Q: The target is a gamma-glutamylcyclotransferase family protein from Salisediminibacterium.

Target sequence: MMNELYVFVYGTLMEGESNHHLLAHAKKTEKRAATNGFLVDTGNGYPALVETGETATYGEVYQIEESDLPSLDQLEGYSGPGNLTNLYERKVQLVKGESGREYAAIVYVFQTDRGMVPIPGNDWRKRQ

Starting nanobody sequence: EVQLVESGGGLVQAGGSLRLSCVASGITVEDSALAWYRQPPGNERDWVATIIEKEPLYADSVKGRFTVSRDNAKNTLYLQMNSLEPEDTATYYCWDLDRLIWGQGTLVTVSS

A: All structures and changes in binding here are computed predictions, not measurements.

Q: Numbering each chain sequentially, the binder's L100 lies in CDR3 and rests against target E66 and L69, both helical residues. What does L100Q do?

A: Predicted binding is greatly reduced. The mutant has no reliable placement on the target, so its contacts are unknown. Glutamine's polar amide is probably a poor replacement for leucine beside the target's nonpolar L69.

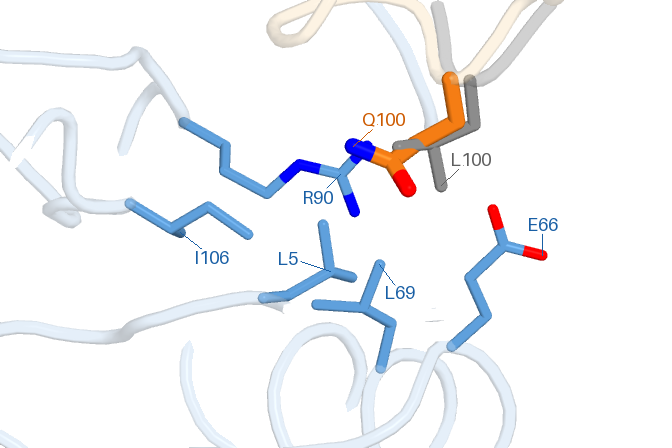
Binder L100Q, with the old side chain in gray, the new one in orange, and target L5, E66, L69, R90 and I106 in blue. Here and below, any dashes link polar atoms that lie close in one sampled model; the discussion ignores those that don't recur across predictions.

Q: In CDR2, binder L57 lies against target strand residues L94, E102, Y103 and A104. How does L57N fare?

A: It sharply reduces predicted binding, and no dependable complex emerges. Asparagine branches much as leucine does but is polar, which suggests that this patch needs a hydrophobic partner.

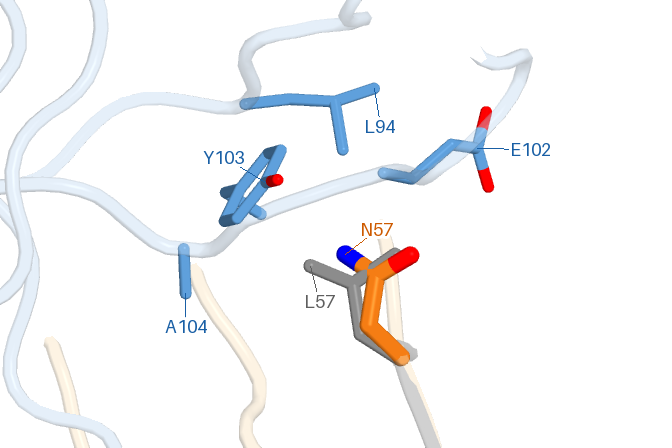
Binder L57N, overlaid on the parent's pose, with target L94, E102, Y103 and A104.

Q: What about L100Y, replacing the leucine next to target E66 and L69 with an aromatic ring?

A: Predicted binding is much reduced, and the binder's position becomes uncertain. Tyrosine offers plenty of nonpolar surface, but its long, rigid side chain may not fit where leucine does.

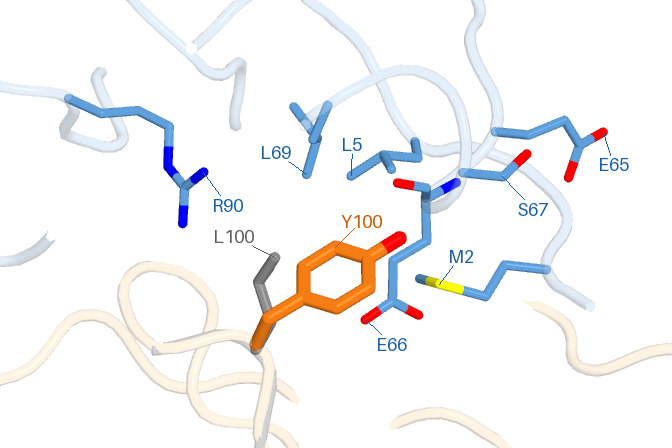
Binder L100Y, overlaid on the parent's pose, among target residues including E66, L69 and R90.

Q: And L100D, an acid in place of that same contact with target E66 and L69?

A: Predicted binding is reduced, though less severely than with glutamine or tyrosine. There is no trustworthy arrangement to inspect, but aspartate would give up hydrophobic surface and bring a negative charge near target E66.

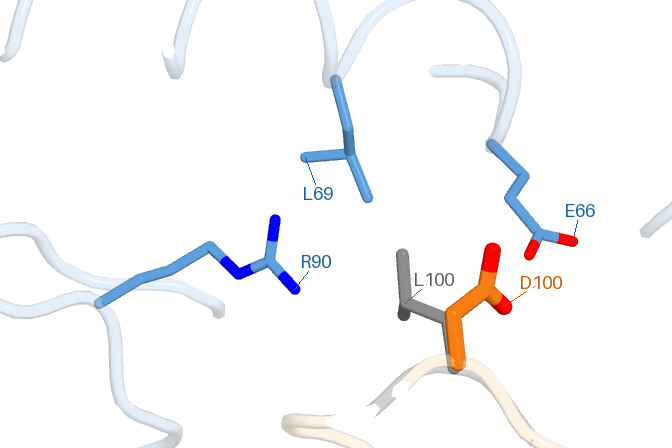
Binder L100D, superimposed on the parent's pose, with target E66, L69 and R90.

Q: Binder A33 in CDR1 touches target V92. What happens with A33D?

A: The substitution strongly reduces predicted binding and leaves the docking unresolved. Pressing a carboxylate against valine would strip away its water without supplying a polar partner, which may be the cost.

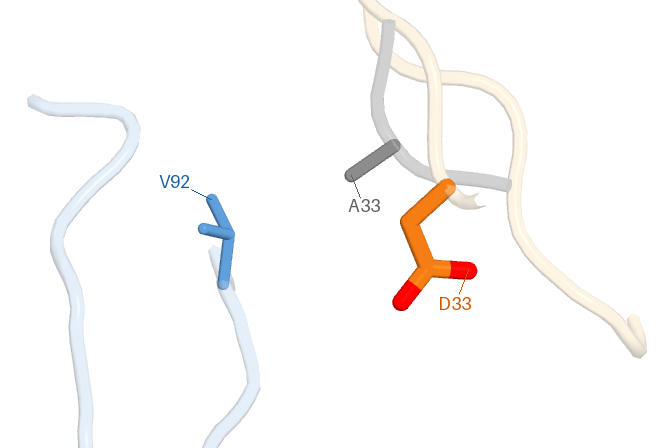
Binder A33D beside target V92.

Q: Does a short, neutral amide, L100N, suit the leucine's place against target E66 and L69?

A: Predicted binding is greatly reduced, with no convincing fit to the target. Since asparagine is uncharged, repulsion cannot be the whole problem here; lost leucine packing is a likelier common cause.

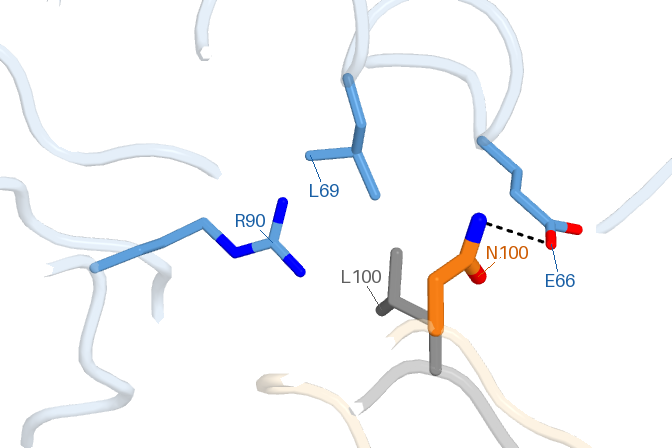
Binder L100N with target E66, L69 and R90.

Q: L100G removes the side chain that meets target E66 and L69 altogether. What follows?

A: A large reduction in predicted binding, and no settled orientation. Glycine leaves nothing to cover target L69 and may also loosen CDR3.

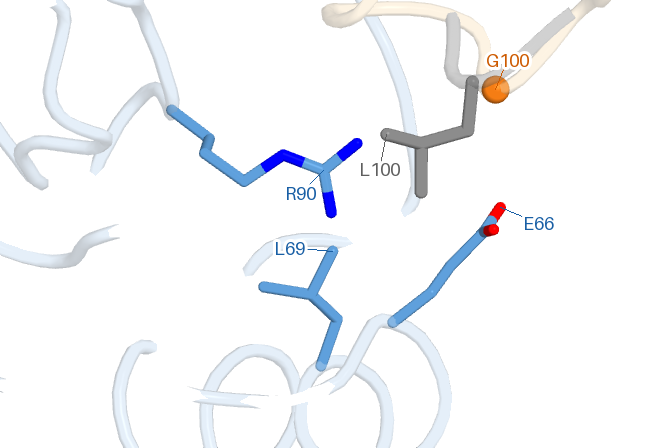
Binder L100G, placed on the parent's pose, with target E66, L69 and R90.

Q: Binder L57 contacts the target's acidic E102 as well as L94, Y103 and A104. How does L57R do?

A: Predicted binding is heavily reduced. Arginine could in principle pair with target E102, but the complex is too uncertain to show that. Compact hydrophobic packing seems to count for more here than complementary charge.

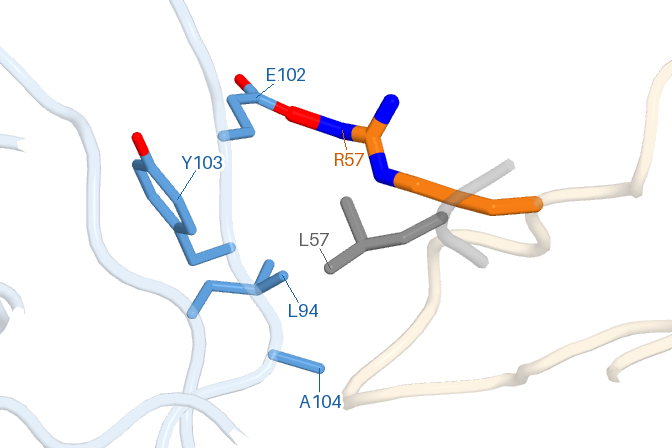
Binder L57R with target L94, E102, Y103 and A104.

Q: Also in CDR2, binder I52 sits on target V92, Q93 and A104. What does I52Y give?

A: This mutant has far reduced predicted binding and cannot be placed with confidence. The larger ring may keep CDR2 from lying close to the target's strands.

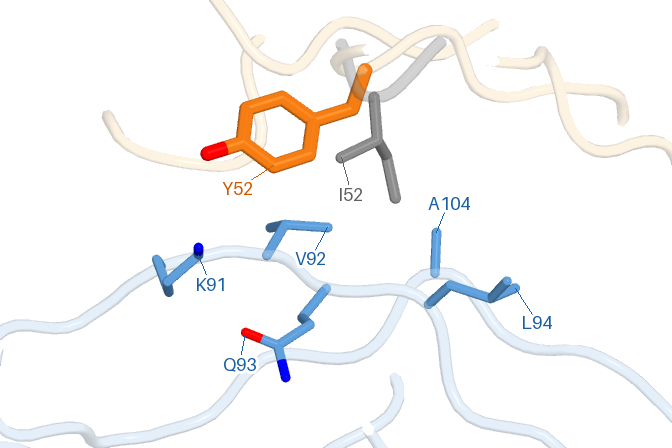
Binder I52Y with target K91, V92, Q93, L94 and A104.

Q: Binder L97 in CDR3 leans on target V92. What is the effect of L97F?

A: Predicted binding is improved, and this mutant becomes the parent sequence. F97 keeps target V92, reaches target L5 and makes a backbone hydrogen bond with target R90. The ring probably bridges the two nonpolar side chains better than leucine can. Elsewhere, binder R45 gains a hydrogen bond between its backbone and that of target M1, and binder R99 now meets target P81.

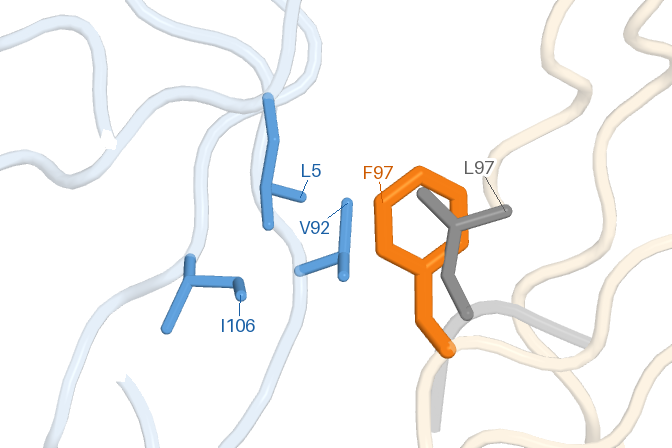
Binder L97F with target L5, V92 and I106.

Q: That CDR3 arginine lies against P81 in a target loop. What about R99N?

A: It greatly improves predicted binding, so the parent sequence now carries L97F/R99N. N99 only grazes target P81, and the contacts do not explain the gain. Removing a long, positively charged side chain from the vicinity of target R90 might help, but that is conjecture.

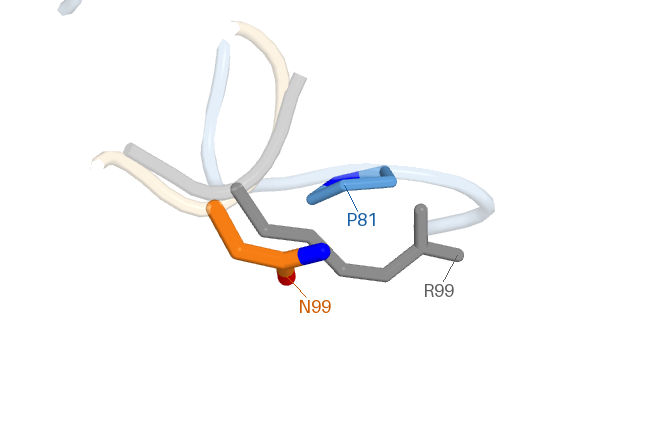
Binder R99N beside target P81.

Q: In this parent sequence, binder L100 rests on target L69 and R90. How does L100E compare?

A: Predicted binding is sharply reduced. E100 forms a salt bridge with target R90, but also sits near the target's acidic E66 and D73. Repulsion and lost hydrophobic packing apparently outweigh the new charge pair.

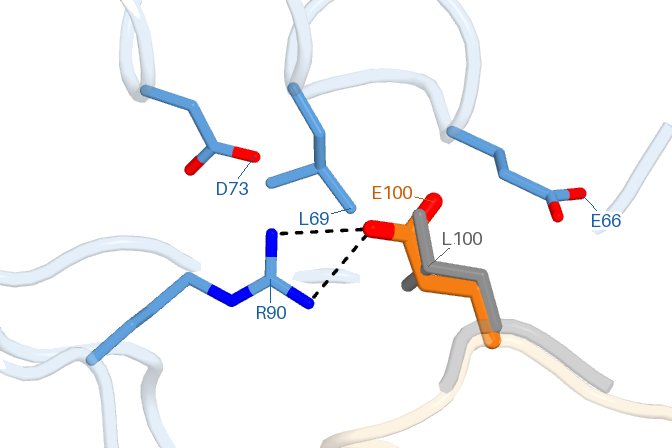
Binder L100E with target E66, L69, D73 and R90.

Q: What if L57W puts tryptophan where leucine covers target L94, E102, Y103 and A104?

A: Predicted binding is much reduced, with no clear binding geometry. Hydrophobic character alone seems insufficient, and the indole may be too bulky.

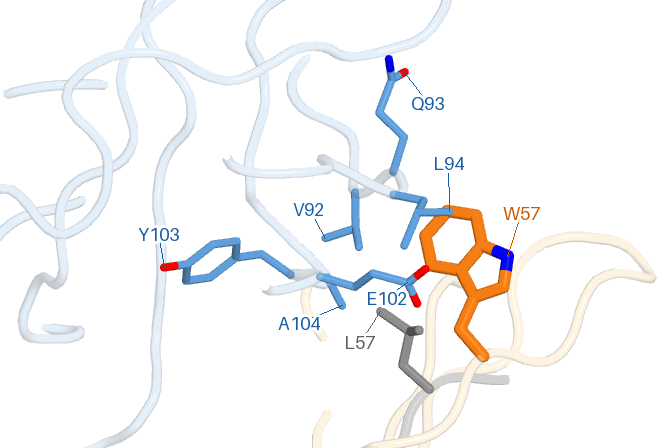
Binder L57W with target V92, Q93, L94, E102, Y103 and A104.

Q: And L57F, a smaller ring for the same leucine on that strand patch?

A: This too greatly reduces predicted binding. F57 retains target L94 and A104 but loses E102 and Y103, suggesting that a flat ring follows this surface less well than branched leucine.

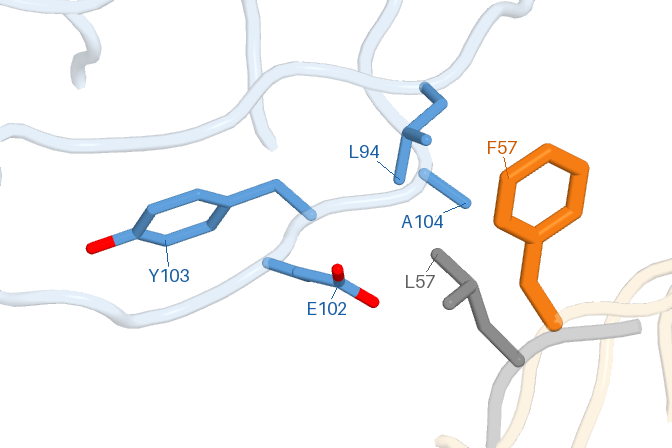
Binder L57F with target L94, E102, Y103 and A104.

Q: Binder D98 in CDR3 has a backbone hydrogen bond with target R90. What does D98V do?

A: Predicted binding is reduced. Valine keeps that bond and adds contact with target P81, so the contacts alone do not account for the loss. Aspartate's charge may be useful near target R90, or it may support the loop's shape.

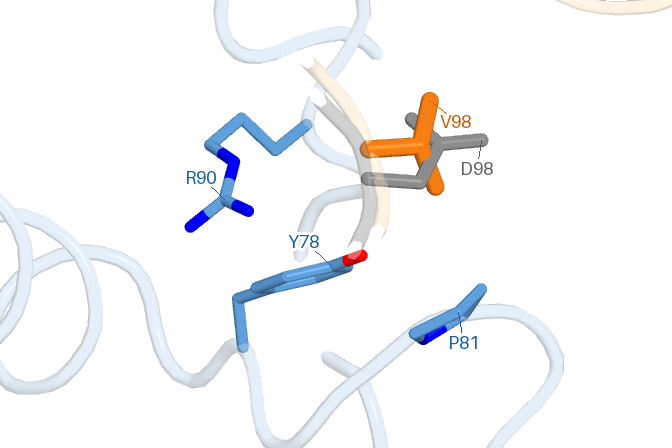
Binder D98V with target Y78, P81 and R90.

Q: Binder F97 spans target L5 and V92 and has its backbone bond with target R90. What happens on reverting it, F97L, while keeping N99?

A: The reversion strongly reduces predicted binding. Leucine touches only target V92. Other contacts shift too: binder Y37 and R45 lose their packing against target M2, and R45 trades its backbone bond with target M1 for simple contact, while binder W95 picks up target L5 and binder L100 target E66. Phenylalanine is thus favored with either residue at 99, perhaps because it helps seat the whole binder.

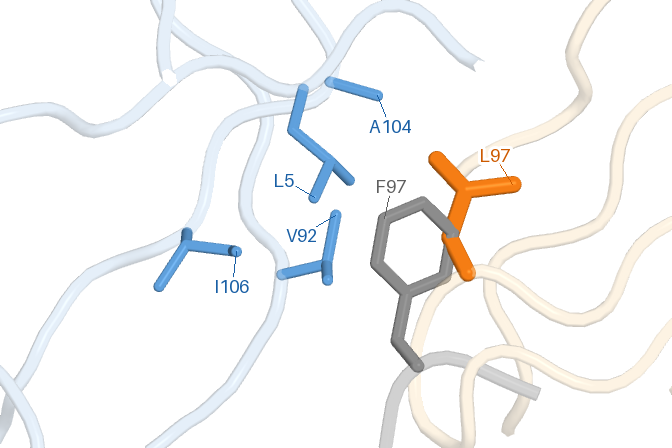
Binder F97L with target L5, V92, A104 and I106.

Q: Binder E53 in CDR2 has no consistent contact with the target. How does E53H turn out?

A: Predicted binding is reduced. Histidine finds no lasting partner either, so direct contacts offer no explanation.

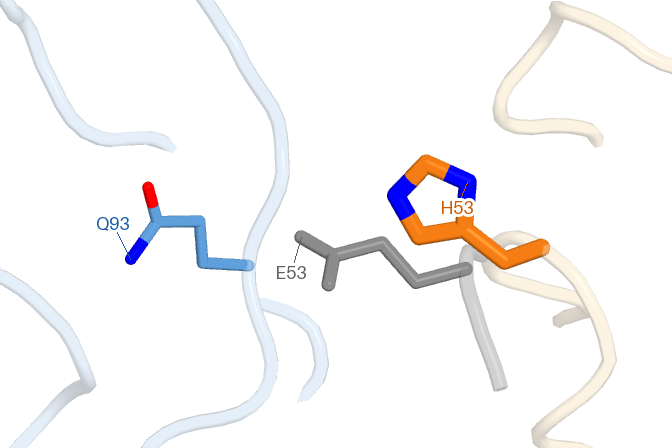
Binder E53H near target Q93.

Q: Binder P56, also in CDR2, makes no stable target contact. What about P56G?

A: Predicted binding is essentially unchanged, and the parent sequence keeps proline. Glycine does not engage the target either, and proline's rigidity appears to matter little here.

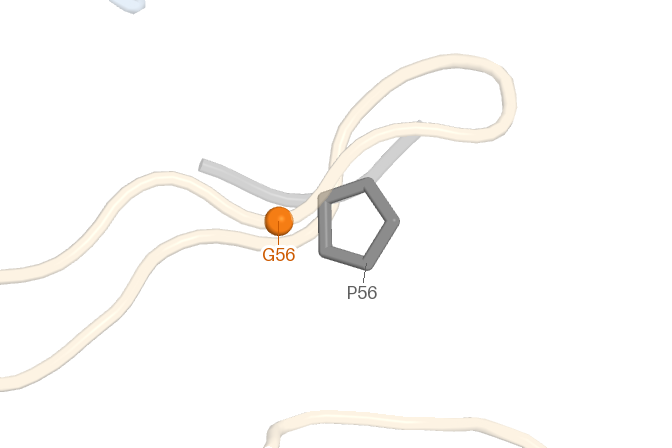
Binder P56G, with no target residue close enough to draw.

Q: Its neighbor, binder E55, likewise lacks a regular partner on the target. What does the charge reversal E55K do?

A: Predicted binding is improved, and the substitution joins the parent sequence. K55 forms a salt bridge with target E102, while binder E53 now lies against target L94 and hydrogen bonds to its backbone. Turning a possible repulsion into an attraction plausibly draws CDR2 closer, with binder L57 still in place.

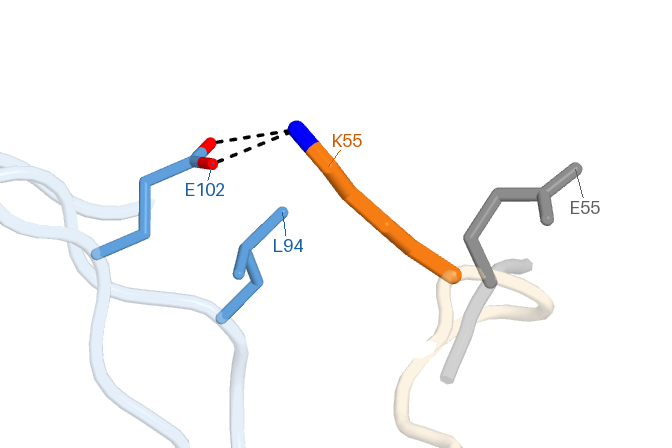
Binder E55K with target L94 and E102.

Q: Which design is best overall?

A: The one carrying E55K/L97F/R99N. Its predicted binding is greatly improved over the start, and its interface is modelled with confidence.

Final sequence: EVQLVESGGGLVQAGGSLRLSCVASGITVEDSALAWYRQPPGNERDWVATIIEKKPLYADSVKGRFTVSRDNAKNTLYLQMNSLEPEDTATYYCWDFDNLIWGQGTLVTVSS

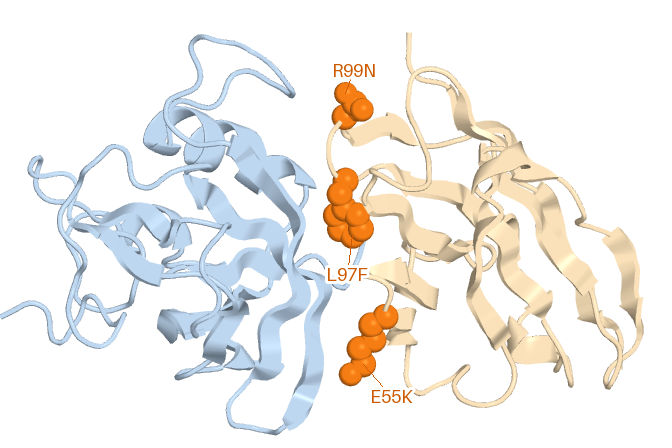
The final complex, with the target in pale blue, the binder in pale orange and the side chains of E55K/L97F/R99N as orange spheres.

Q: What does this target want from a binder?

A: The predictions favor closely fitted hydrophobic side chains over the target's V92, L94 and A104. On the binder, that means phenylalanine at 97, reaching across to target L5, and leucine at 57. Binder I52 and A33 are also preferred, though each is compared with only one alternative. Leucine at 100, against target L69 and R90, outperforms every replacement tried.

Around that core, the predictions favor lysine at binder 55 to pair with target E102, asparagine over arginine at 99, and keeping binder D98 and E53. Binder framework residues Y37, E44 to W47 and W102 hold the target's M1 to E4 segment in the model, though no substitution probes them.

They argue against polar or charged replacements for the binder's leucines at 57 and 100, glycine at 100, aspartate at 33, and aromatic bulk at 52, 57 or 100. A salt bridge appears to help when it is added beside the hydrophobic patch and leaves the packing intact.